# Varying an antibody Fv against ribosomal protein eL31

The target is large ribosomal subunit protein eL31 from Caldivirga: MSSNEIILTINLRDVKEASRRIRAPYAARFIKRIIARYVKVDEDKVKLNENLNNLLWSRGIQKPPSRIKVKVTKREDGSVLVEYQG

The starting antibody Fv is: VH: QVQLVQSGAEVKKPGASVKVSCKASGYTFTDYFSNWVRQAPRQGLEWMGMINPSDGNTRYAQKFKDRVTMTRDTSTSTVYMELSSLRSEDTAVYYCAREPALNLPKESDYWGQGTLVTVSS VL: DIVMTQTPLSLSVTPGQPASISCRSSESLDQHIGIIELYWYLHKPGQPPQLLIYLGSNRASGVPDRFSGSGSGTDFTLKISRVEAEDVGVYYCMQNRDEPATFGGGTKVEIK

In silico complex, binder last:
Amino acid sequence: MSSNEIILTINLRDVKEASRRIRAPYAARFIKRIIARYVKVDEDKVKLNENLNNLLWSRGIQKPPSRIKVKVTKREDGSVLVEYQG
Amino acid sequence: QVQLVQSGAEVKKPGASVKVSCKASGYTFTDYFSNWVRQAPRQGLEWMGMINPSDGNTRYAQKFKDRVTMTRDTSTSTVYMELSSLRSEDTAVYYCAREPALNLPKESDYWGQGTLVTVSS
Amino acid sequence: DIVMTQTPLSLSVTPGQPASISCRSSESLDQHIGIIELYWYLHKPGQPPQLLIYLGSNRASGVPDRFSGSGSGTDFTLKISRVEAEDVGVYYCMQNRDEPATFGGGTKVEIK
């Protein structure tokens, strides 16, 4: 159906092991790096949507789920959007 | 039906360049990365690099980075691989192969028929 | 670069008998997304390489169910439950977790 989209489940174990002070910026970089590697683009091409950013930078990230589901979309400008799904 | 048709065999002298083409049909050209892989006589397969035909971005194996250029023409659904400063050890069959950019499953991995490049003095 | 080591280098198999090919990576192929980018190809004489198994264990379209892939971490196996004459060729594993993509050295399968 949509050849420019995929749903992935990301294992957040490494994020949970980071210190609480750096966990939000670490989580964002971790997700971008993992997605960039999988879709074969430079990391700076990967953008997280507002809902995912809010999840990562909220004070509630201190007990993140072990896994998150994201939708990954390649856009016409070459950027890759990552959207929180659950 | 998915096809990748490559240009014909070439014989080159050391120091020359070769440009191999790979014409795609039967699928949305810009939804797939195009990989280039070679096999020298009695040797295994070696990845050379890839191009994303949607934006033209390339990624090259470090071994070839200074000598390889990959380009594409979206109007003809064709990718090109040019290897310069040829040496005898560049004698090989060169393959293009497609790879889904985002889609899963990656079950449809089609290869071109191969292009023999012979480098001899 | 991730080194892929295949064993054996060659197999000579009586038709109808099973075959097993091992592939070991120098680093774990875990990508933290529940996907293992390990692939098996068959290079038959006179043909381009053909994808057999993708993402560790999934058969590519048109590949008979006598082929199966398994493994995780650094250790992977391709099994052929009953080798047939059409299965002759050189089998390669490949990882695509990291650039450059790298292939094993190949396993030549022949019929006795």

The target site includes a helical face bearing F30, I34, R37 and Y38, followed by a loop with K40 and D42. It also takes in the N-terminal stretch through N11 and the segment around K74. At the start, the light chain covers the helical face, while the heavy chain meets target N4, V39, K40, D42 and K74.

All structures and binding effects here are model predictions, so experiments might show otherwise. Numbering runs sequentially along each chain, without an antibody numbering scheme.

## Step 1: light-chain Q31L/H32Y

Light-chain Q31 has no steady contact, while H32 packs against target F30 and I34 and shares a backbone hydrogen bond with N11. If Q31L/H32Y is introduced, predicted binding stays about the same, and the starting design is retained.

The tyrosine repeats the histidine's contacts, and the leucine backbone bonds to target N11. Heavy-chain K106 reaches target Y38, but heavy-chain R59 loses its salt bridge to target D42, so gains and losses may cancel.

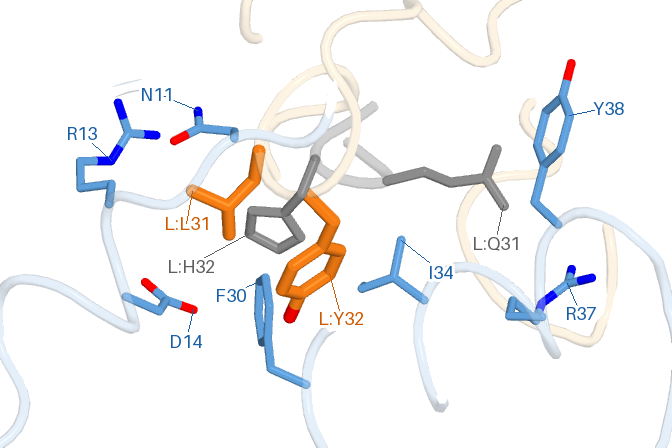
Light-chain Q31L/H32Y, with old side chains gray and new ones orange, near target N11, F30 and I34 in blue. The close-ups each come from a single predicted structure, whose polar contacts are dashed; the description keeps to bonds found in a majority of the models.

## Step 2: heavy-chain E99D

Heavy-chain E99 forms a salt bridge with target K40. With E99D, the Fv is predicted to be a poorer binder than the best design so far.

The variant has no reliable modelled placement. Aspartate keeps the charge but is one carbon shorter, so reach may matter here.

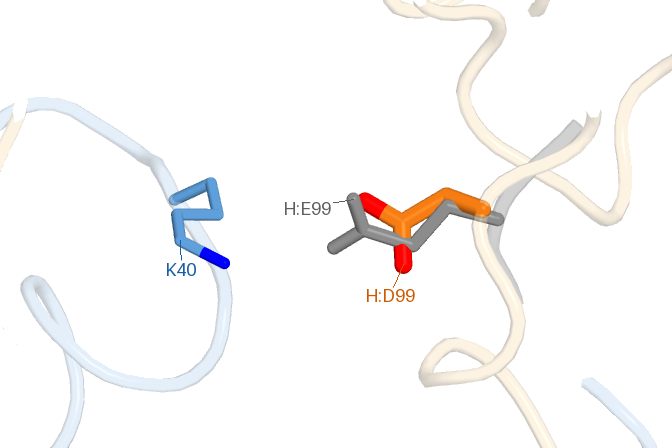
Heavy-chain E99D laid onto the earlier pose, beside target K40.

## Step 3: heavy-chain L104W

Heavy-chain L104 only grazes target Y38. L104W renders the Fv less potent in predicted binding.

Its position on the target becomes uncertain. The large indole may be hard to accommodate, though no contacts confirm this.

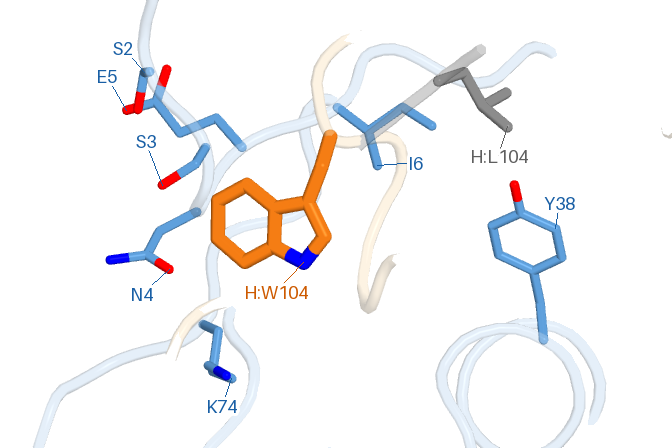
Heavy-chain L104W overlaid on the earlier pose, near target I6, Y38 and K74.

## Step 4: heavy-chain K106L and light-chain I33Y

Heavy-chain K106 makes no lasting contact, whereas light-chain I33 rests against target I34 and Y38. Under these changes, computed affinity goes down.

No dependable complex emerges. Tyrosine might crowd the isoleucine's space, but the two effects cannot be separated.

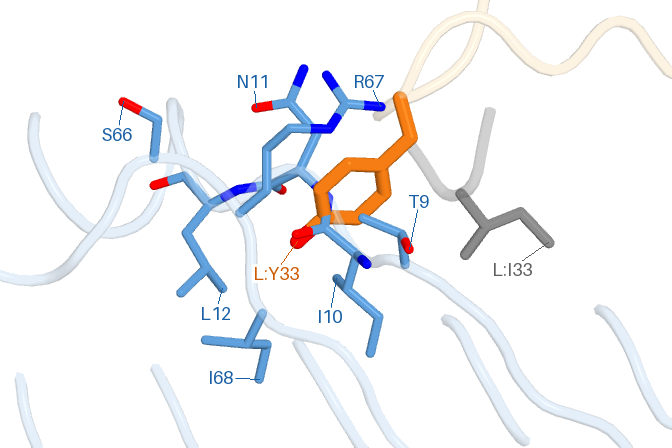
Light-chain I33Y placed on the earlier pose, near target I10, N11 and R67.

## Step 5: heavy-chain R59K/N103E/K106N and light-chain I33P

Heavy-chain R59 pairs with target D42, heavy-chain N103 brushes the target's N-terminal stretch, and heavy-chain K106 lacks a steady partner. Light-chain I33 touches target I34 and Y38. Prediction places this variant below the best design so far.

Its binding geometry is unresolved. Proline could distort CDR-L1, but any of the changes might be responsible.

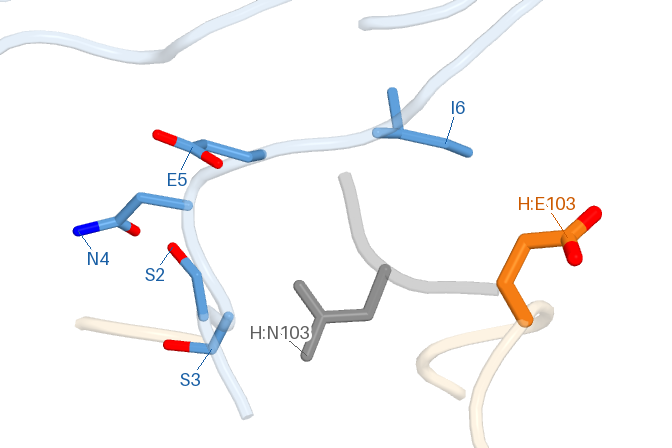
Heavy-chain N103E laid onto the earlier pose, beside target S2 through I6.

## Step 6: heavy-chain L102F/N103G/L104T and light-chain D98K

Heavy-chain L102 sits against target N4, V39 and K74, while heavy-chain N103 and L104 make glancing contacts. Light-chain D98 forms a salt bridge with target R37. If these changes are introduced, binding is expected to weaken, so the starting design still stands.

The modelled arrangement is unreliable. Lysine facing target R37 would turn attraction into repulsion, a plausible cause that this group does not isolate.

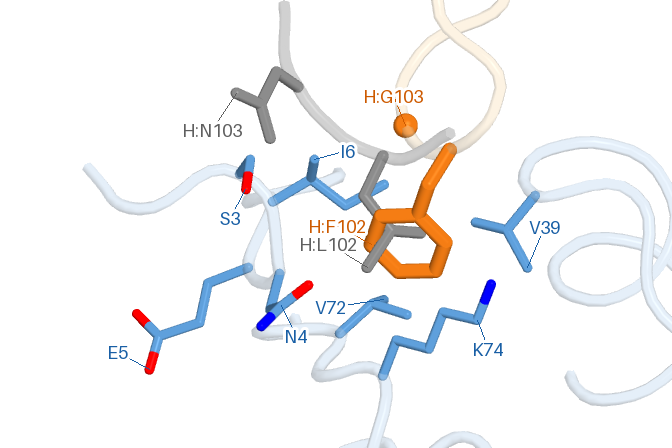
Heavy-chain L102F/N103G with target S3, N4, V39 and K74.

## Step 7: light-chain E99N

Light-chain E99, in CDR-L3, has no steady target contact. With E99N, the Fv is predicted to be a far better binder, and it becomes the best design so far.

The asparagine packs against target K40. That lysine trades its salt bridge with heavy-chain E99 for one with light-chain E37, and gains a hydrogen bond with the backbone of light-chain N96. Removing a surplus negative charge may let it settle among better-placed partners.

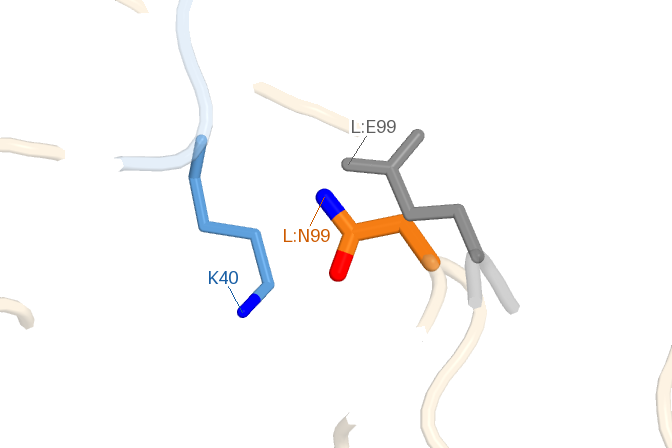
Light-chain E99N beside target K40.

## Step 8: heavy-chain L102Y and light-chain I35Y

Heavy-chain L102 now contacts target N4, E5, V39 and K74, and light-chain I35 leans on target Y38. The two tyrosines render the Fv far less potent in predicted binding and are dropped.

No trustworthy placement results. Either site may lack room for a ring tipped with a hydroxyl, which is also costly to bury unpaired.

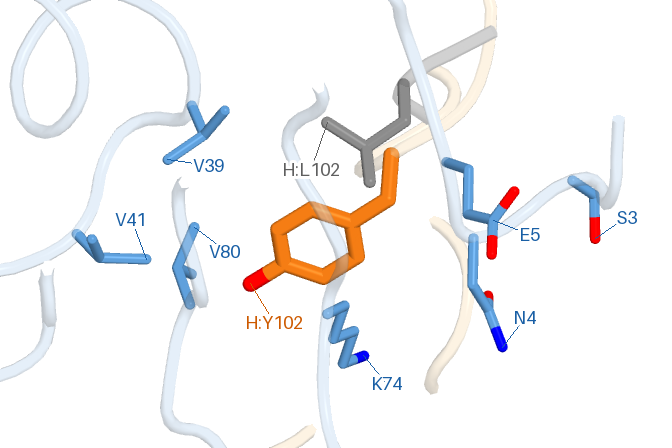
Heavy-chain L102Y among target N4, E5, V39 and K74.

## Step 9: heavy-chain R59G

Heavy-chain R59 hydrogen-bonds to the backbone of target K40 and pairs with D42. Under R59G, computed affinity falls sharply, and arginine stays.

The complex cannot be modelled with confidence. Glycine removes the side chain and frees the backbone, so the cost could reflect a looser CDR-H2 as well as lost contacts.

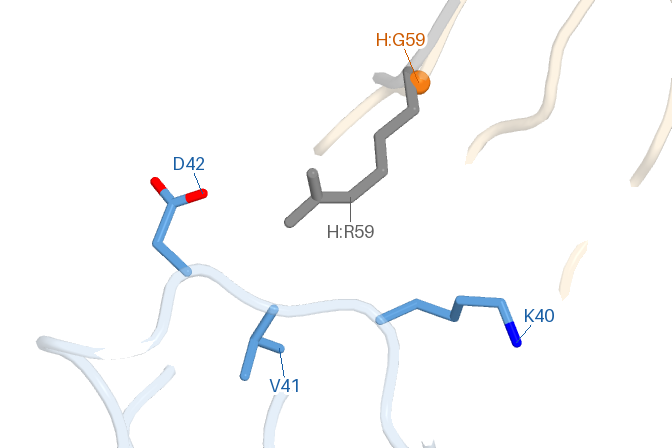
Heavy-chain R59G overlaid on the earlier pose, near target K40, V41 and D42.

## Step 10: heavy-chain D31L/R59Y and light-chain G34D/N96W

Heavy-chain D31 skims target S3, and heavy-chain R59 holds target K40 and D42. Light-chain G34 has no stable contact, while the light-chain N96 backbone bonds to target K40. Prediction places this variant above the best design so far, and all four changes are carried forward.

Heavy-chain L31 lies against target K74, R75 and E76, its backbone bonding to K74. Nearby, heavy-chain T28 and T30 engage target E76, and heavy-chain Y32 bonds to target S3. Light-chain D34 packs along target L8 and T9, with backbone and side-chain hydrogen bonds to T9. Light-chain W96 keeps the bond to target K40 and adds packing.

Heavy-chain Y59 has no steady partner, and heavy-chain L102 leaves target V39. The broader interface probably outweighs these losses, though no single change can take the credit.

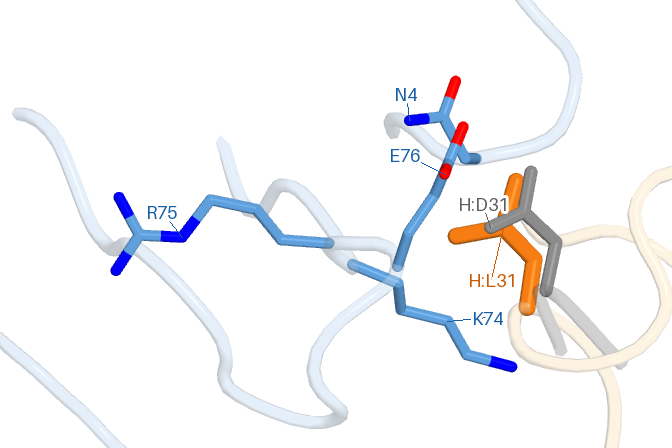
Heavy-chain D31L near target K74, R75 and E76, with the old binder laid onto the new pose.

## Step 11: heavy-chain L31G/L102P

Heavy-chain L31 covers target K74 through E76. Heavy-chain L102 shares a backbone hydrogen bond with target S3 and touches N4, E5, I6, Y38 and K74. If L31G/L102P is introduced, predicted binding weakens greatly, so both leucines stay.

Neither new residue holds a contact, and heavy-chain T28, T30 and Y32 lose theirs, although light-chain Q31 gains a bond to target N11. Glycine offers no side chain for packing and proline has no backbone NH to donate, which may together release both loops.

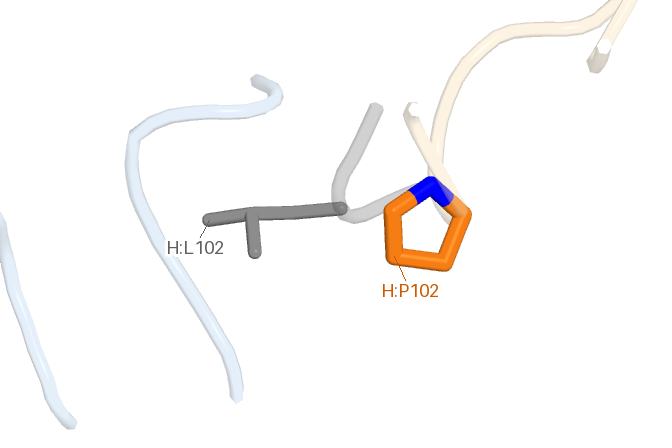
Heavy-chain L102P, with the old binder laid onto the new pose and no target residue close enough to draw.

## Step 12: light-chain I33D/E37V

Light-chain I33 contacts target L8 and Y38, while light-chain E37 touches target Y38 and pairs with K40. With I33D/E37V, the Fv is expected to be a poorer binder, and the pair is set aside.

The aspartate finds a salt bridge with target R67, and light-chain Q31 reaches target Y38, but the valine makes no steady contact. Backbone bonds to target N11 and T9 disappear, as does light-chain I35's contact with target I6. The new charge pair apparently cannot repay these losses.

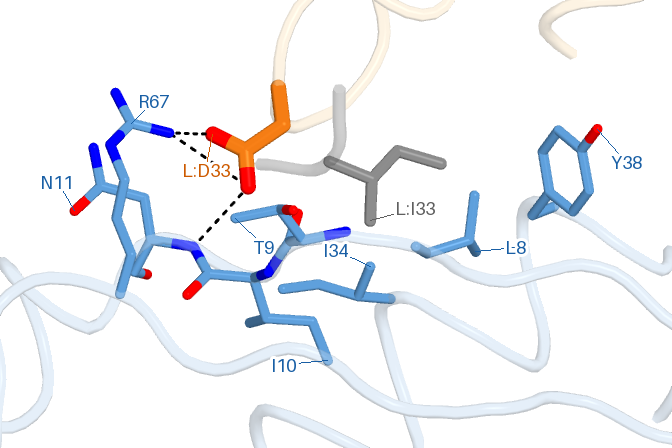
Light-chain I33D with target L8, Y38 and R67.

## Step 13: heavy-chain N57R/L102D

Heavy-chain N57 scarcely reaches target D42, while heavy-chain L102 nestles between the target's N-terminal stretch, Y38 and K74. N57R/L102D renders the Fv far less potent in predicted binding and is not kept.

The arginine forms a salt bridge with target D42, but the aspartate only brushes target I6 and Y38. Heavy-chain T30, L31 and A101 also lose contacts. A short, charged side chain probably suits this packing site poorly.

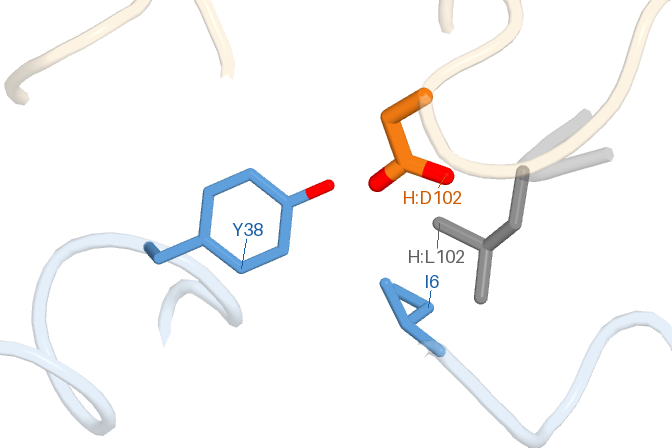
Heavy-chain L102D near target I6 and Y38, with the old binder overlaid on the new pose.

## Step 14: heavy-chain F33I/L102F

Heavy-chain F33 rests on target K40 and V41, and heavy-chain L102 still contacts target S3 through I6, Y38 and K74. Under F33I/L102F, computed affinity goes up, making this the best design so far.

The isoleucine keeps only target K40, the phenylalanine repeats the leucine's contacts, and light-chain I35 leaves target I6. These contacts do not explain the gain.

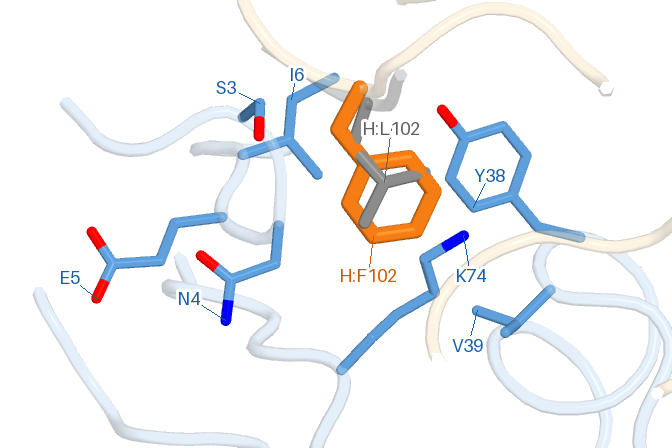
Heavy-chain L102F among target S3 through I6, Y38 and K74.

## Step 15: heavy-chain F102L

Heavy-chain F102 bonds to the backbone of target S3 and packs against N4 through I6, Y38 and K74. Prediction places F102L level with the best design so far, and phenylalanine remains.

Leucine makes the same contacts, so either hydrophobic residue seems to serve. This points to heavy-chain F33I as the likelier source of the previous gain.

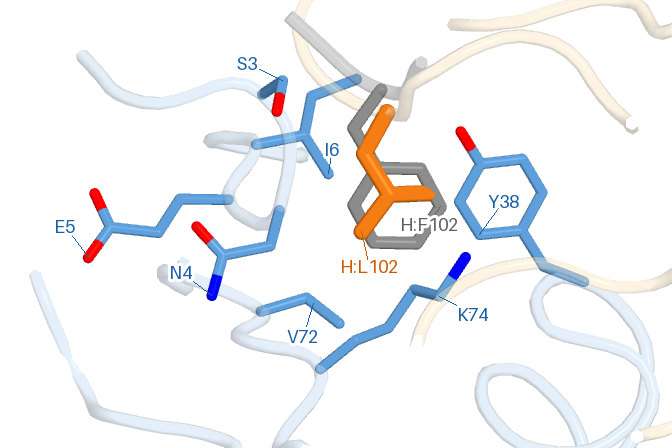
Heavy-chain F102L beside target S3 through I6, Y38 and K74.

## Step 16: heavy-chain Y59R

Heavy-chain Y59 has no consistent target contact. If Y59R is introduced, predicted binding stays about the same, and tyrosine is retained.

Arginine restores the salt bridge to target D42, and heavy-chain M50 gains contact with target K40. The bridge thus seems dispensable in this design, and glycine's earlier cost may partly reflect a need for a substantial side chain.

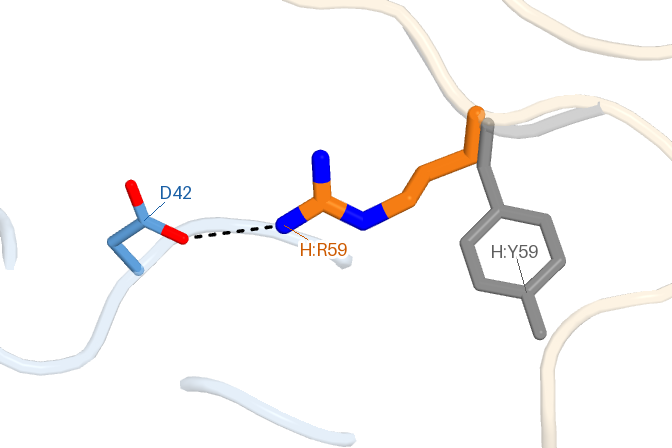
Heavy-chain Y59R beside target D42.

## The resulting design

The best design overall comes from step 14 and carries heavy-chain D31L/F33I/R59Y/L102F and light-chain G34D/N96W/E99N. It is predicted to bind far better than the start, with a confidently modelled interface.

Its sequence is: VH: QVQLVQSGAEVKKPGASVKVSCKASGYTFTLYISNWVRQAPRQGLEWMGMINPSDGNTYYAQKFKDRVTMTRDTSTSTVYMELSSLRSEDTAVYYCAREPAFNLPKESDYWGQGTLVTVSS VL: DIVMTQTPLSLSVTPGQPASISCRSSESLDQHIDIIELYWYLHKPGQPPQLLIYLGSNRASGVPDRFSGSGSGTDFTLKISRVEAEDVGVYYCMQWRDNPATFGGGTKVEIK

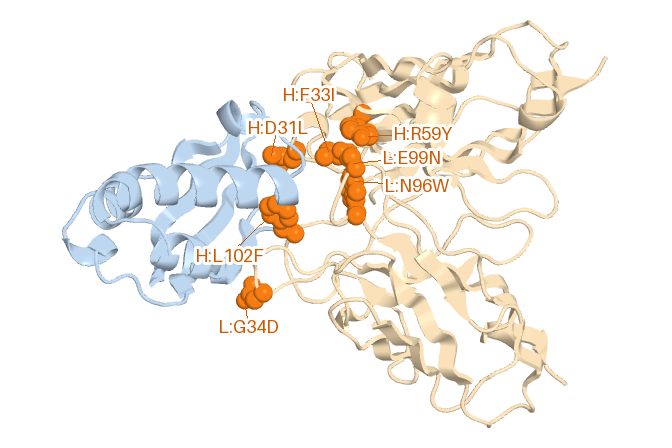
The final complex, with the target pale blue, the binder pale orange and side chains that differ from the start as orange spheres.

## What this target wants from a binder

The predictions favor leucine or phenylalanine at heavy-chain 102, between the target's N-terminal stretch, Y38 and K74. They also favor leucine at heavy-chain 31 against target K74 through E76, isoleucine at heavy-chain 33, and glutamate at heavy-chain 99, which ends up paired with target K74. Heavy-chain 59 accepts arginine or tyrosine.

The favored light chain surrounds target K40 with acidic E37 and bulky W96, and has neutral asparagine at position 99, the clearest single gain. Light-chain H32 and D34 bond to the target backbone at N11 and T9. Light-chain I33 and I35 give target Y38 aliphatic cover, and light-chain D98 pairs with target R37.

The predictions argue against heavy-chain E99D, L104W and R59G individually. Evidence from combined changes also disfavors proline, aspartate or tyrosine at heavy-chain 102 or light-chain 33, and removing the acids at light-chain 37 and 98. Designs that gain a salt bridge while losing packing and backbone hydrogen bonds are predicted to fare worse.